The starting design is an antibody Fv that sits against helices and a neighbouring loop of an XRE family helix-turn-helix transcriptional regulator.

Target sequence: MGMSLKVTCIDTITHNMKGGDKMHRIEMQQARKSLGKSQRVMSIELELSESYIRQIEYGVKEPGGKTMLKISKYLGVPAEILFKDLLS

Starting design: VH: QVQLVQSGAEMKKPGSSVKVSCKASGGSVNRILIDWVRQAPGQGLEWMGGIDLSDGNTKYAEKFQGRLTITADRATNTAYMELSSLRFEDTAIYYCAREFPLGIGTYIIFYWGQGTLVTVSS VL: DIVMTQSPLSLPVTPGEPASISCRSNQSLLHSNGKNNLNWYLQRPGQSPQVLIYFASSRFPGVPDRFSGSGSGTDFTLKISRVEAEDVGVYYCMQNLEFPFTFGPGTKVDIK

Predicted complex (target, then binder):
Amino acid sequence: MGMSLKVTCIDTITHNMKGGDKMHRIEMQQARKSLGKSQRVMSIELELSESYIRQIEYGVKEPGGKTMLKISKYLGVPAEILFKDLLS
Amino acid sequence: QVQLVQSGAEMKKPGSSVKVSCKASGGSVNRILIDWVRQAPGQGLEWMGGIDLSDGNTKYAEKFQGRLTITADRATNTAYMELSSLRFEDTAIYYCAREFPLGIGTYIIFYWGQGTLVTVSS
Amino acid sequence: DIVMTQSPLSLPVTPGEPASISCRSNQSLLHSNGKNNLNWYLQRPGQSPQVLIYFASSRFPGVPDRFSGSGSGTDFTLKISRVEAEDVGVYYCMQNLEFPFTFGPGTKVDIK
């Protein structure tokens, strides 16, 4: 693996979980789309890996509190909404 | 925590104007989107208009165009509504509400102010 | 303007029993992003409205799971699986697809 976003192992997991909505953080995805930002652009601006942003958005990774706050500030949406699977 | 705090109750005469404030705090402050919704006694909710504090862009329900002005002070994160030429039927509780972007062109009201009673009487 | 209707307008309930509220729009609320731009708000007596459900079926954080939303397009339902005394108030559906944003007339839920 270790290939670009299009063919990484994370992409494969994400595609396989496409029908498994229970892991997706839809609010994070929709807030990012409201800004017109790709996962790649968001990762560059937050100084995080694109794979990590994708994994967070698709529910594969649980970010720590500092990262949740960075994403919340970036997206303009309260963390408790973006991460309601973790904070509620 | 997201909070919206409104100015106090107003007693007004027909033909006058009222200005209600709504101060936003908490949540992300880099973009604040405020709507105004009113509720006449015993009645339902009626959206009046809104403002994006970041650029001052406003939207108004057609019913209120010409009488309603929505403004903002970005330094204090405060939105204002001013309703002119007041009538008895403008007696209502005026709420501000804060919406958040969740999708392209989609904004959702998640938080409401405490309401401001405006009574229009002779 | 998108017209929103609700039924019933008044709903007396017994605590512990289920409740169901219908909301209809005169045009589809399905956004091109695949989400329905339909929200549910509760206004308890003497209080401001509070959000319960967004995107037709997504619960706001802290809203009890006895509240569930369903429906798509023009027909939507809010269900309370077992009504509690604190659930008394007026329930409004609201569309946020197009300006002006519009609310249903409200459904008053009251303990009989």

Binder residues are marked HC (heavy chain) or LC (light chain) and numbered sequentially along each chain; unmarked residues belong to the target. All structures and binding effects here are computed, and only experiments could confirm them.

In CDR-H3, HC L102 rests on E27 and A31, the backbone of HC G103 hydrogen-bonds to Q30 and S34, and HC I104 lies against K33. HC F100 covers P78, HC F110 meets I81, and HC S28 in CDR-H1 touches G76. LC N33 hydrogen-bonds to Q30, LC Y54 to E27 and K84, and the backbone of LC R59 to K84. LC F60 and LC P61 lie against I81, with the proline also reaching K84.

## Glutamine at HC 102

What happens with L to Q at HC position 102, where leucine rests on E27 and A31? The variant is far less likely to bind, by the model, and has no dependable pose. The small methyl side chain of A31 probably suits a nonpolar neighbour better than an amide that needs hydrogen-bond partners.

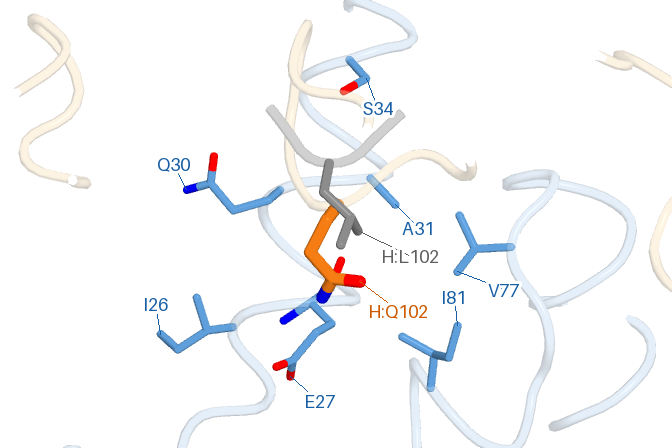
L to Q at HC 102, overlaid on the earlier pose near E27 and A31, with the old side chain gray, the new one orange and target residues blue. Here and below, any dashes link polar atoms that lie close in one sampled model; the text follows the consensus of the predictions, so the two can differ.

## HC 100 and HC 110

How does the design respond to F to Y at HC position 100 and F to L at HC position 110, whose rings cover P78 and I81 respectively? Predicted binding becomes much less likely, and the model cannot place the antibody with confidence. An added hydroxyl or a lost ring could disturb this nonpolar patch, but their effects cannot be separated.

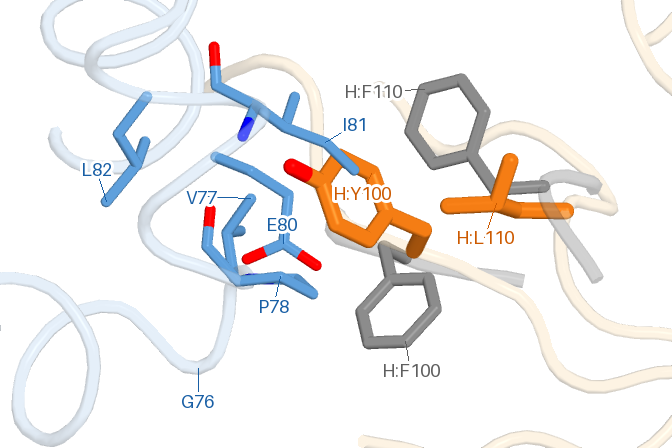
F to Y at HC 100 and F to L at HC 110, overlaid on the earlier pose near P78 and I81.

## Phenylalanine at HC 28

What does S to F at HC position 28 do, where serine touches G76? By the model, this variant is far less likely to bind. The ring lies against S72, K73 and G76, HC P101 reaches V77, and LC K35 reaches Q30, while LC N33 loses its bond to Q30. The added bulk may shift the fit unfavourably despite the new contacts.

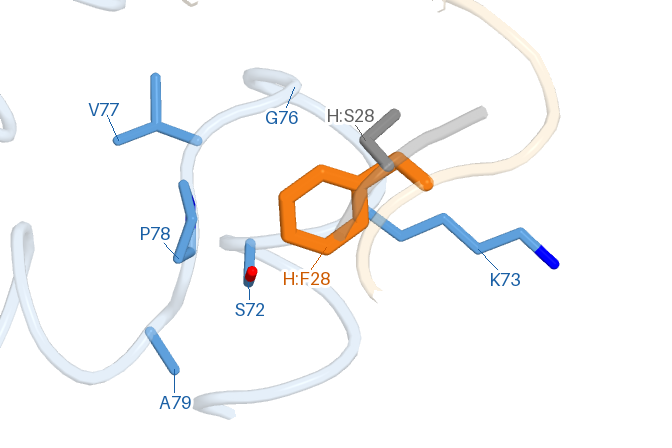
S to F at HC 28, beside S72, K73 and G76.

## Threonine at HC 100

What follows from F to T at HC position 100, replacing the ring over P78? The model rates binding as less likely. The antibody takes a different pose, with threonine against V77. A short, partly polar side chain probably cannot reproduce the broad contact between an aromatic ring and proline.

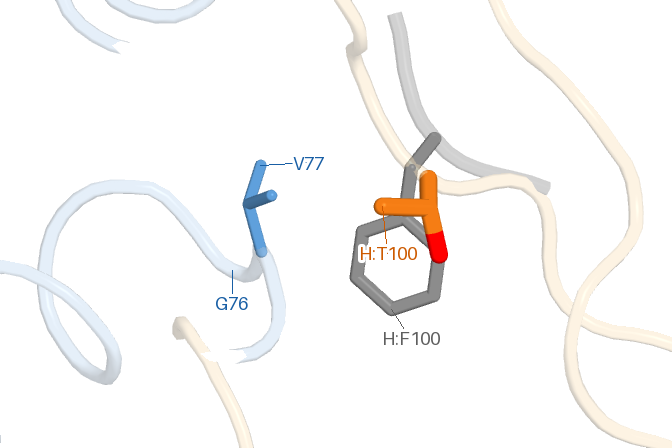
F to T at HC 100 near G76 and V77, with the old binder overlaid on the new pose.

## Asparagine at HC 103

How does G to N at HC position 103 fare, where the backbone bonds to Q30 and S34? The computed chance of binding drops sharply, and no reliable pose emerges. Having no side chain, glycine probably lets the loop bend and approach the helix closely enough to make those bonds.

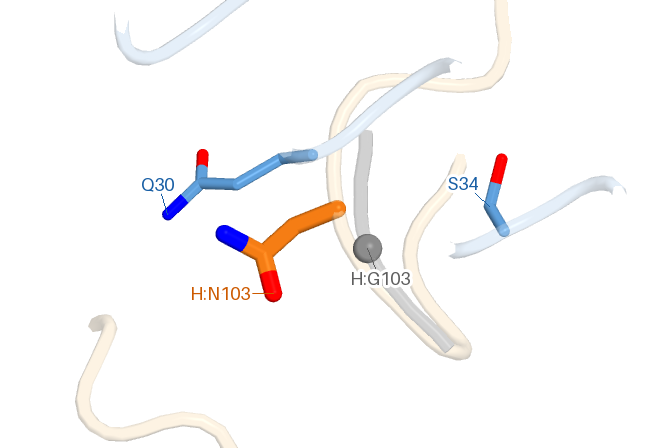
G to N at HC 103, beside Q30 and S34.

## Tyrosine at HC 28

What about S to Y at HC position 28, the serine against G76? This variant is less likely to bind, by the model. Tyrosine only grazes K73 and G76, and the bond from LC N33 to Q30 disappears. As with phenylalanine, a large ring seems poorly accommodated beside this target loop.

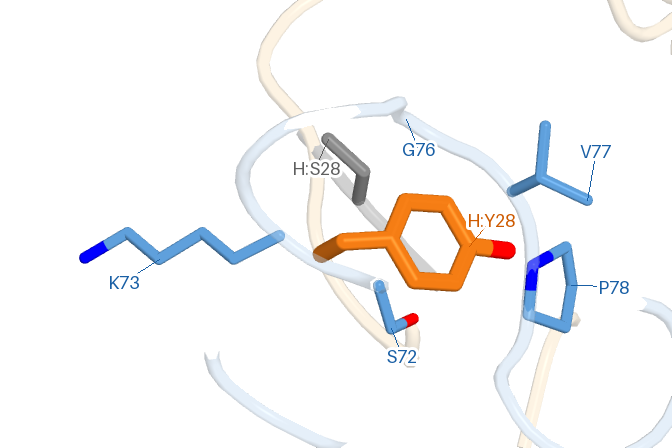
S to Y at HC 28, near K73 and G76.

## Isoleucine at LC 35

What comes of K to I at LC position 35, a CDR-L1 lysine that just brushes I26? The model finds the variant more likely to bind, making it the best design so far. Isoleucine settles against I26 and Q30, while HC V29 and HC F100 gain contact with V77. A branched hydrocarbon plausibly suits I26 and the carbon stem of Q30 better than a flexible, charged chain.

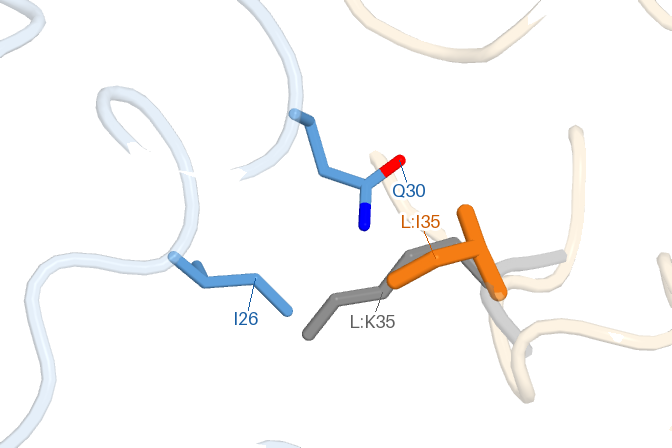
K to I at LC 35 beside I26 and Q30, with the old binder overlaid on the new pose.

## HC 28 and HC 100

What do S to T at HC position 28 and F to H at HC position 100 do together? In the best design so far, the serine hydrogen-bonds to S72 and the phenylalanine covers V77 and P78. The pair is far less likely to bind, by the model.

Threonine touches K73 and G76 without the S72 bond, and histidine stays on V77 and P78. Nearby contacts rearrange, with HC V29 leaving G76 and V77. The lost bond or the more polar ring could be responsible.

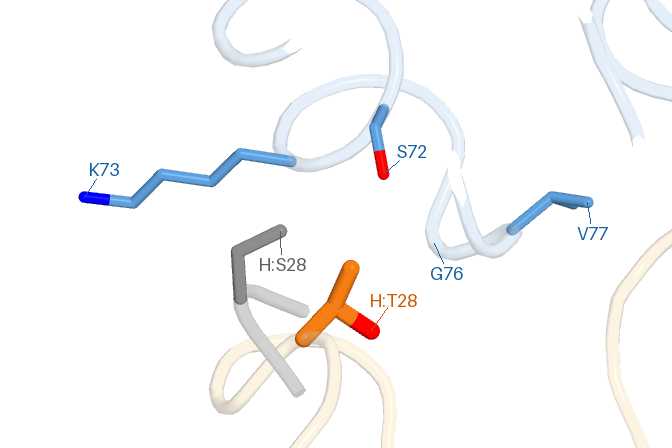
S to T at HC 28 near S72, K73 and G76, with the old binder overlaid on the new pose.

## Threonine at LC 58

What is the effect of S to T at LC position 58, a CDR-L2 serine that only skims E27 and K84? Binding becomes far less likely in the model. Threonine makes the same faint contacts, but both LC Y54 and the LC R59 backbone lose their hydrogen bonds to K84. The extra methyl may nudge these neighbours out of alignment.

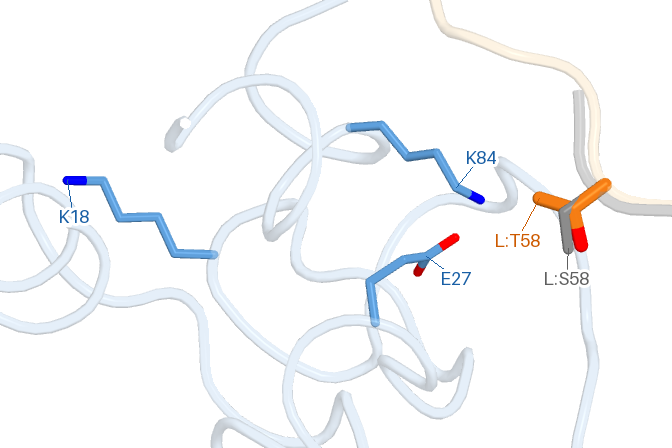
S to T at LC 58, near E27 and K84.

## Alanine at HC 28

How does S to A at HC position 28 play out, given the serine's bond to S72? The predicted likelihood of binding falls. Alanine touches G76 but has no hydroxyl to offer S72, and HC V29 slips away from G76 and V77. In this setting, the bond may help hold CDR-H1 in place.

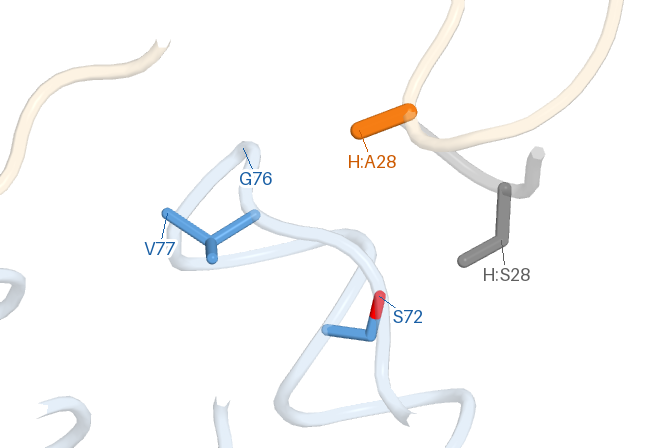
S to A at HC 28 near S72 and G76, with the old binder overlaid on the new pose.

## Leucine at LC 33

What happens with N to L at LC position 33, whose amide hydrogen-bonds to Q30? By the model, the variant is less likely to bind. The pose shifts and leucine meets I10, away from the main site. It cannot replace the hydrogen bond, and its nonpolar surface may draw the loop toward a less useful contact.

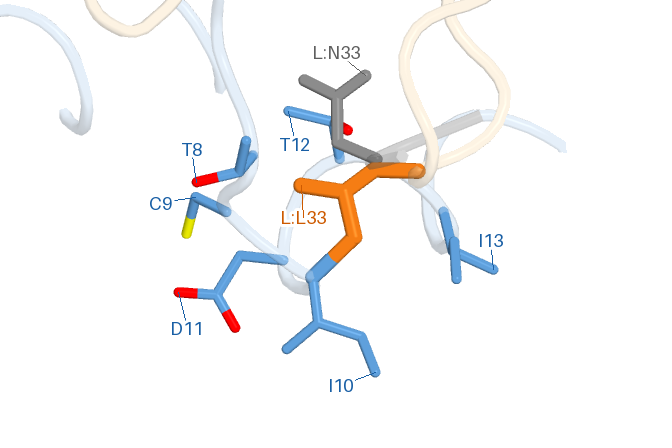
N to L at LC 33 near I10, with the old binder overlaid on the new pose.

## HC 29 and HC 108

What about V to S at HC position 29 with I to V at HC position 108? HC V29 lies against G76, V77 and P78, while HC I108 has no lasting target contact. The variant is about as likely to bind, by the model, and is not carried forward.

Neither new residue holds a steady contact. LC N33 and LC F55 also let go of Q30, and LC I35 leaves I26. The contacts do not explain why these losses cost so little.

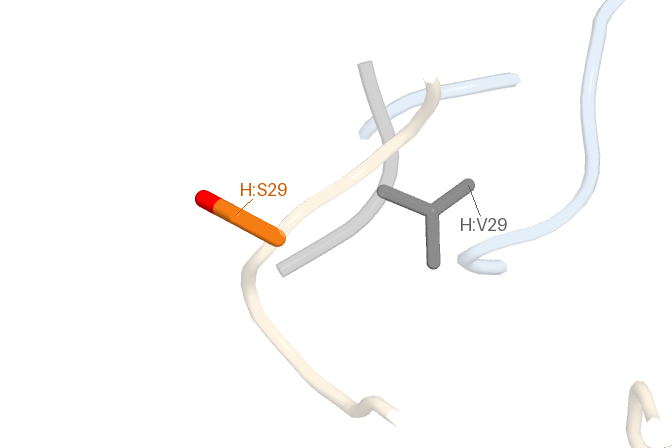
V to S at HC 29, with the old binder overlaid on the new pose and no target residue close enough to draw.

## Isoleucine at LC 61

What does P to I at LC position 61 do, where proline now rests on K84? This variant is more likely to bind, by the model, and becomes the best design so far. Isoleucine spans E80, K84, L87 and S88, HC Y111 gains a hydrogen bond to E80, and HC S28 touches G76.

The longer nonpolar reach probably suits L87 and the carbon stems of E80 and K84. The gain comes even though HC V29 leaves G76 and V77 and LC N33 loses its Q30 bond, suggesting those contacts are dispensable.

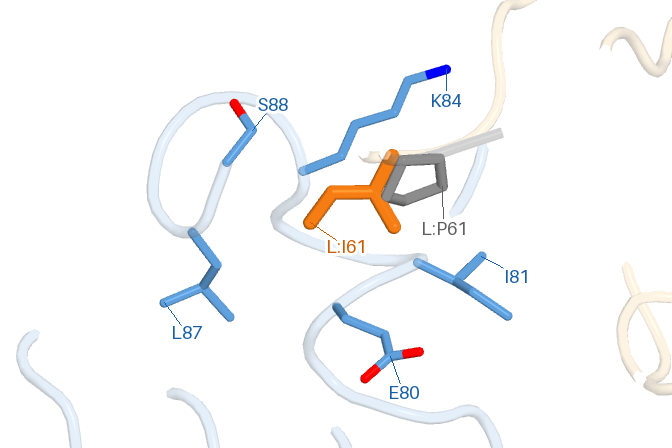
P to I at LC 61, among E80, K84, L87 and S88.

## HC 104 and LC 58

How do I to R at HC position 104 and S to N at LC position 58 fare? The isoleucine lies along K33, and the serine lightly touches E27 and K84. The model makes binding much less likely and settles on no trustworthy pose. Arginine may repel the positively charged K33, or asparagine may crowd CDR-L2.

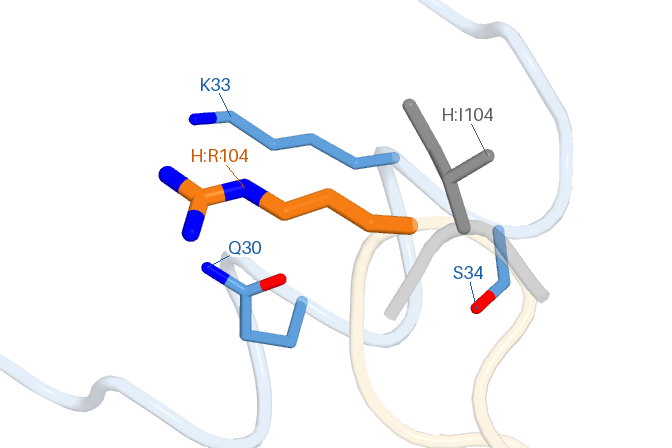
I to R at HC 104, overlaid on the earlier pose near Q30, K33 and S34.

## HC 28 and HC 29

What follows from S to A at HC position 28 with V to F at HC position 29? The serine now touches G76, and the valine has no regular target contact. Together they make the design more likely to bind, by the model, so both pass into the best design so far.

Neither new residue touches the target consistently, leaving the gain unexplained by contacts. An effect on the shape of CDR-H1 is possible. Alanine alone did worse in an earlier design, but that different background prevents crediting phenylalanine alone.

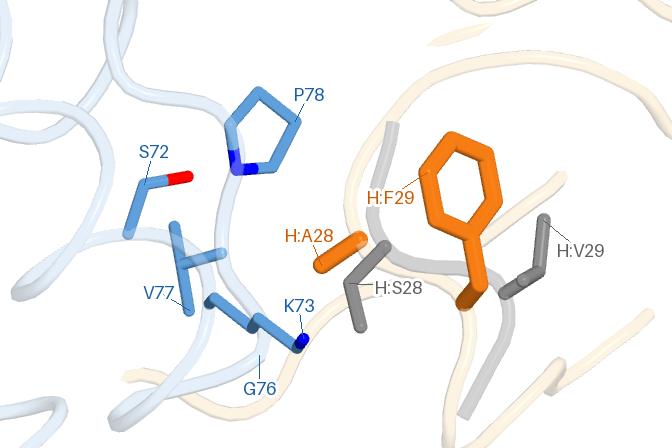
S to A at HC 28 and V to F at HC 29, shown with S72, K73, G76, V77 and P78.

## HC 110 and LC 58

What comes of F to Y at HC position 110 with S to W at LC position 58? The ring rests on I81, and the serine grazes I26, E27 and K84. The computed likelihood of binding falls steeply, and the pose is uncertain. Tryptophan may be too large where even threonine did badly, though a hydroxyl near I81 could also contribute.

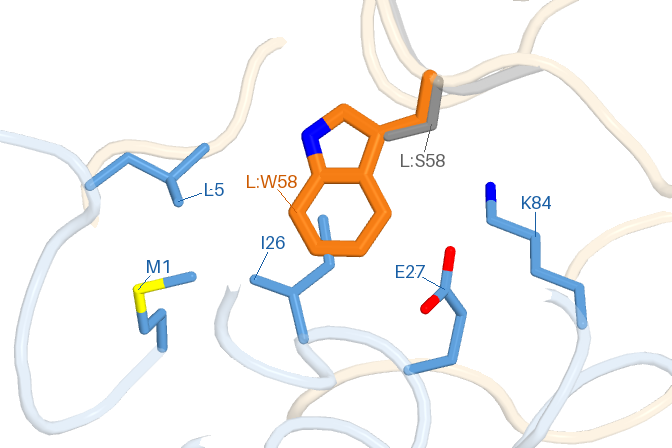
S to W at LC 58, overlaid on the earlier pose near I26, E27 and K84.

## HC 28 and HC 104

What is the effect of A to S at HC position 28 with I to W at HC position 104? The alanine has no steady target contact, and the isoleucine lies along K33. By the model, the variant is far less likely to bind. Serine just brushes K73, and tryptophan stays against K33. The large ring may strain the loop beside HC G103, or serine may undo the earlier CDR-H1 gain; the contacts do not settle it.

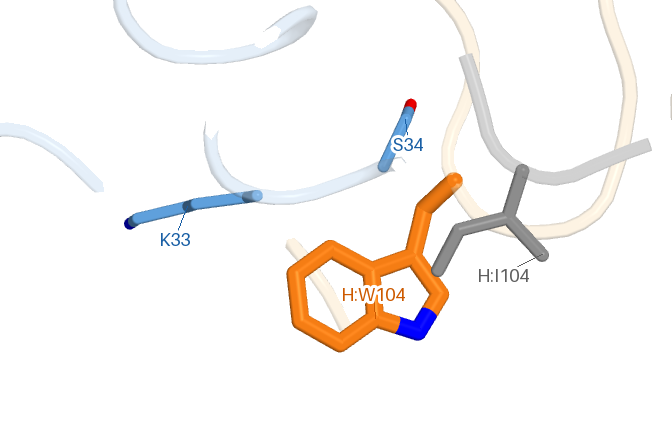
I to W at HC 104, beside K33 and S34.

## The resulting design

The best design overall carries K to I at LC position 35, P to I at LC position 61, S to A at HC position 28 and V to F at HC position 29. By the model, it is far more likely to bind than the start, and its interface is predicted with confidence.

Final design: VH: QVQLVQSGAEMKKPGSSVKVSCKASGGAFNRILIDWVRQAPGQGLEWMGGIDLSDGNTKYAEKFQGRLTITADRATNTAYMELSSLRFEDTAIYYCAREFPLGIGTYIIFYWGQGTLVTVSS VL: DIVMTQSPLSLPVTPGEPASISCRSNQSLLHSNGINNLNWYLQRPGQSPQVLIYFASSRFIGVPDRFSGSGSGTDFTLKISRVEAEDVGVYYCMQNLEFPFTFGPGTKVDIK

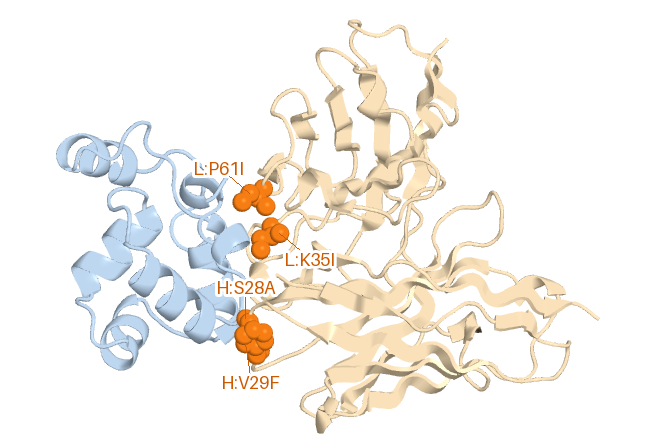
The whole final complex, with the target pale blue, the binder pale orange and side chains that differ from the start as orange spheres.

## What this target wants

The predictions favor nonpolar side chains around well-placed hydrogen bonds. In CDR-H3, that means leucine at HC 102 against E27, A31 and V77, glycine at HC 103 bonding through its backbone to Q30 and S34, and phenylalanine at HC 100 over P78. HC I104 on K33 and HC F110 on I81 also look worth keeping, although they were only changed alongside other residues.

On the light chain, the model prefers isoleucine at LC 35 against Q30 and at LC 61 across E80, K84, L87 and S88. LC F55 covers I26 and Q30, and LC F60 covers I81. The remaining polar anchors are LC Y54 to E27 and K84, the LC R59 backbone to K84, and HC Y111 to E80.

The predictions argue against polar replacements at HC 100 and HC 102, added bulk at HC 103 or LC 58, aromatic rings at HC 28 and leucine at LC 33. They favor HC A28 with HC F29 as a pair, for reasons the contacts leave open.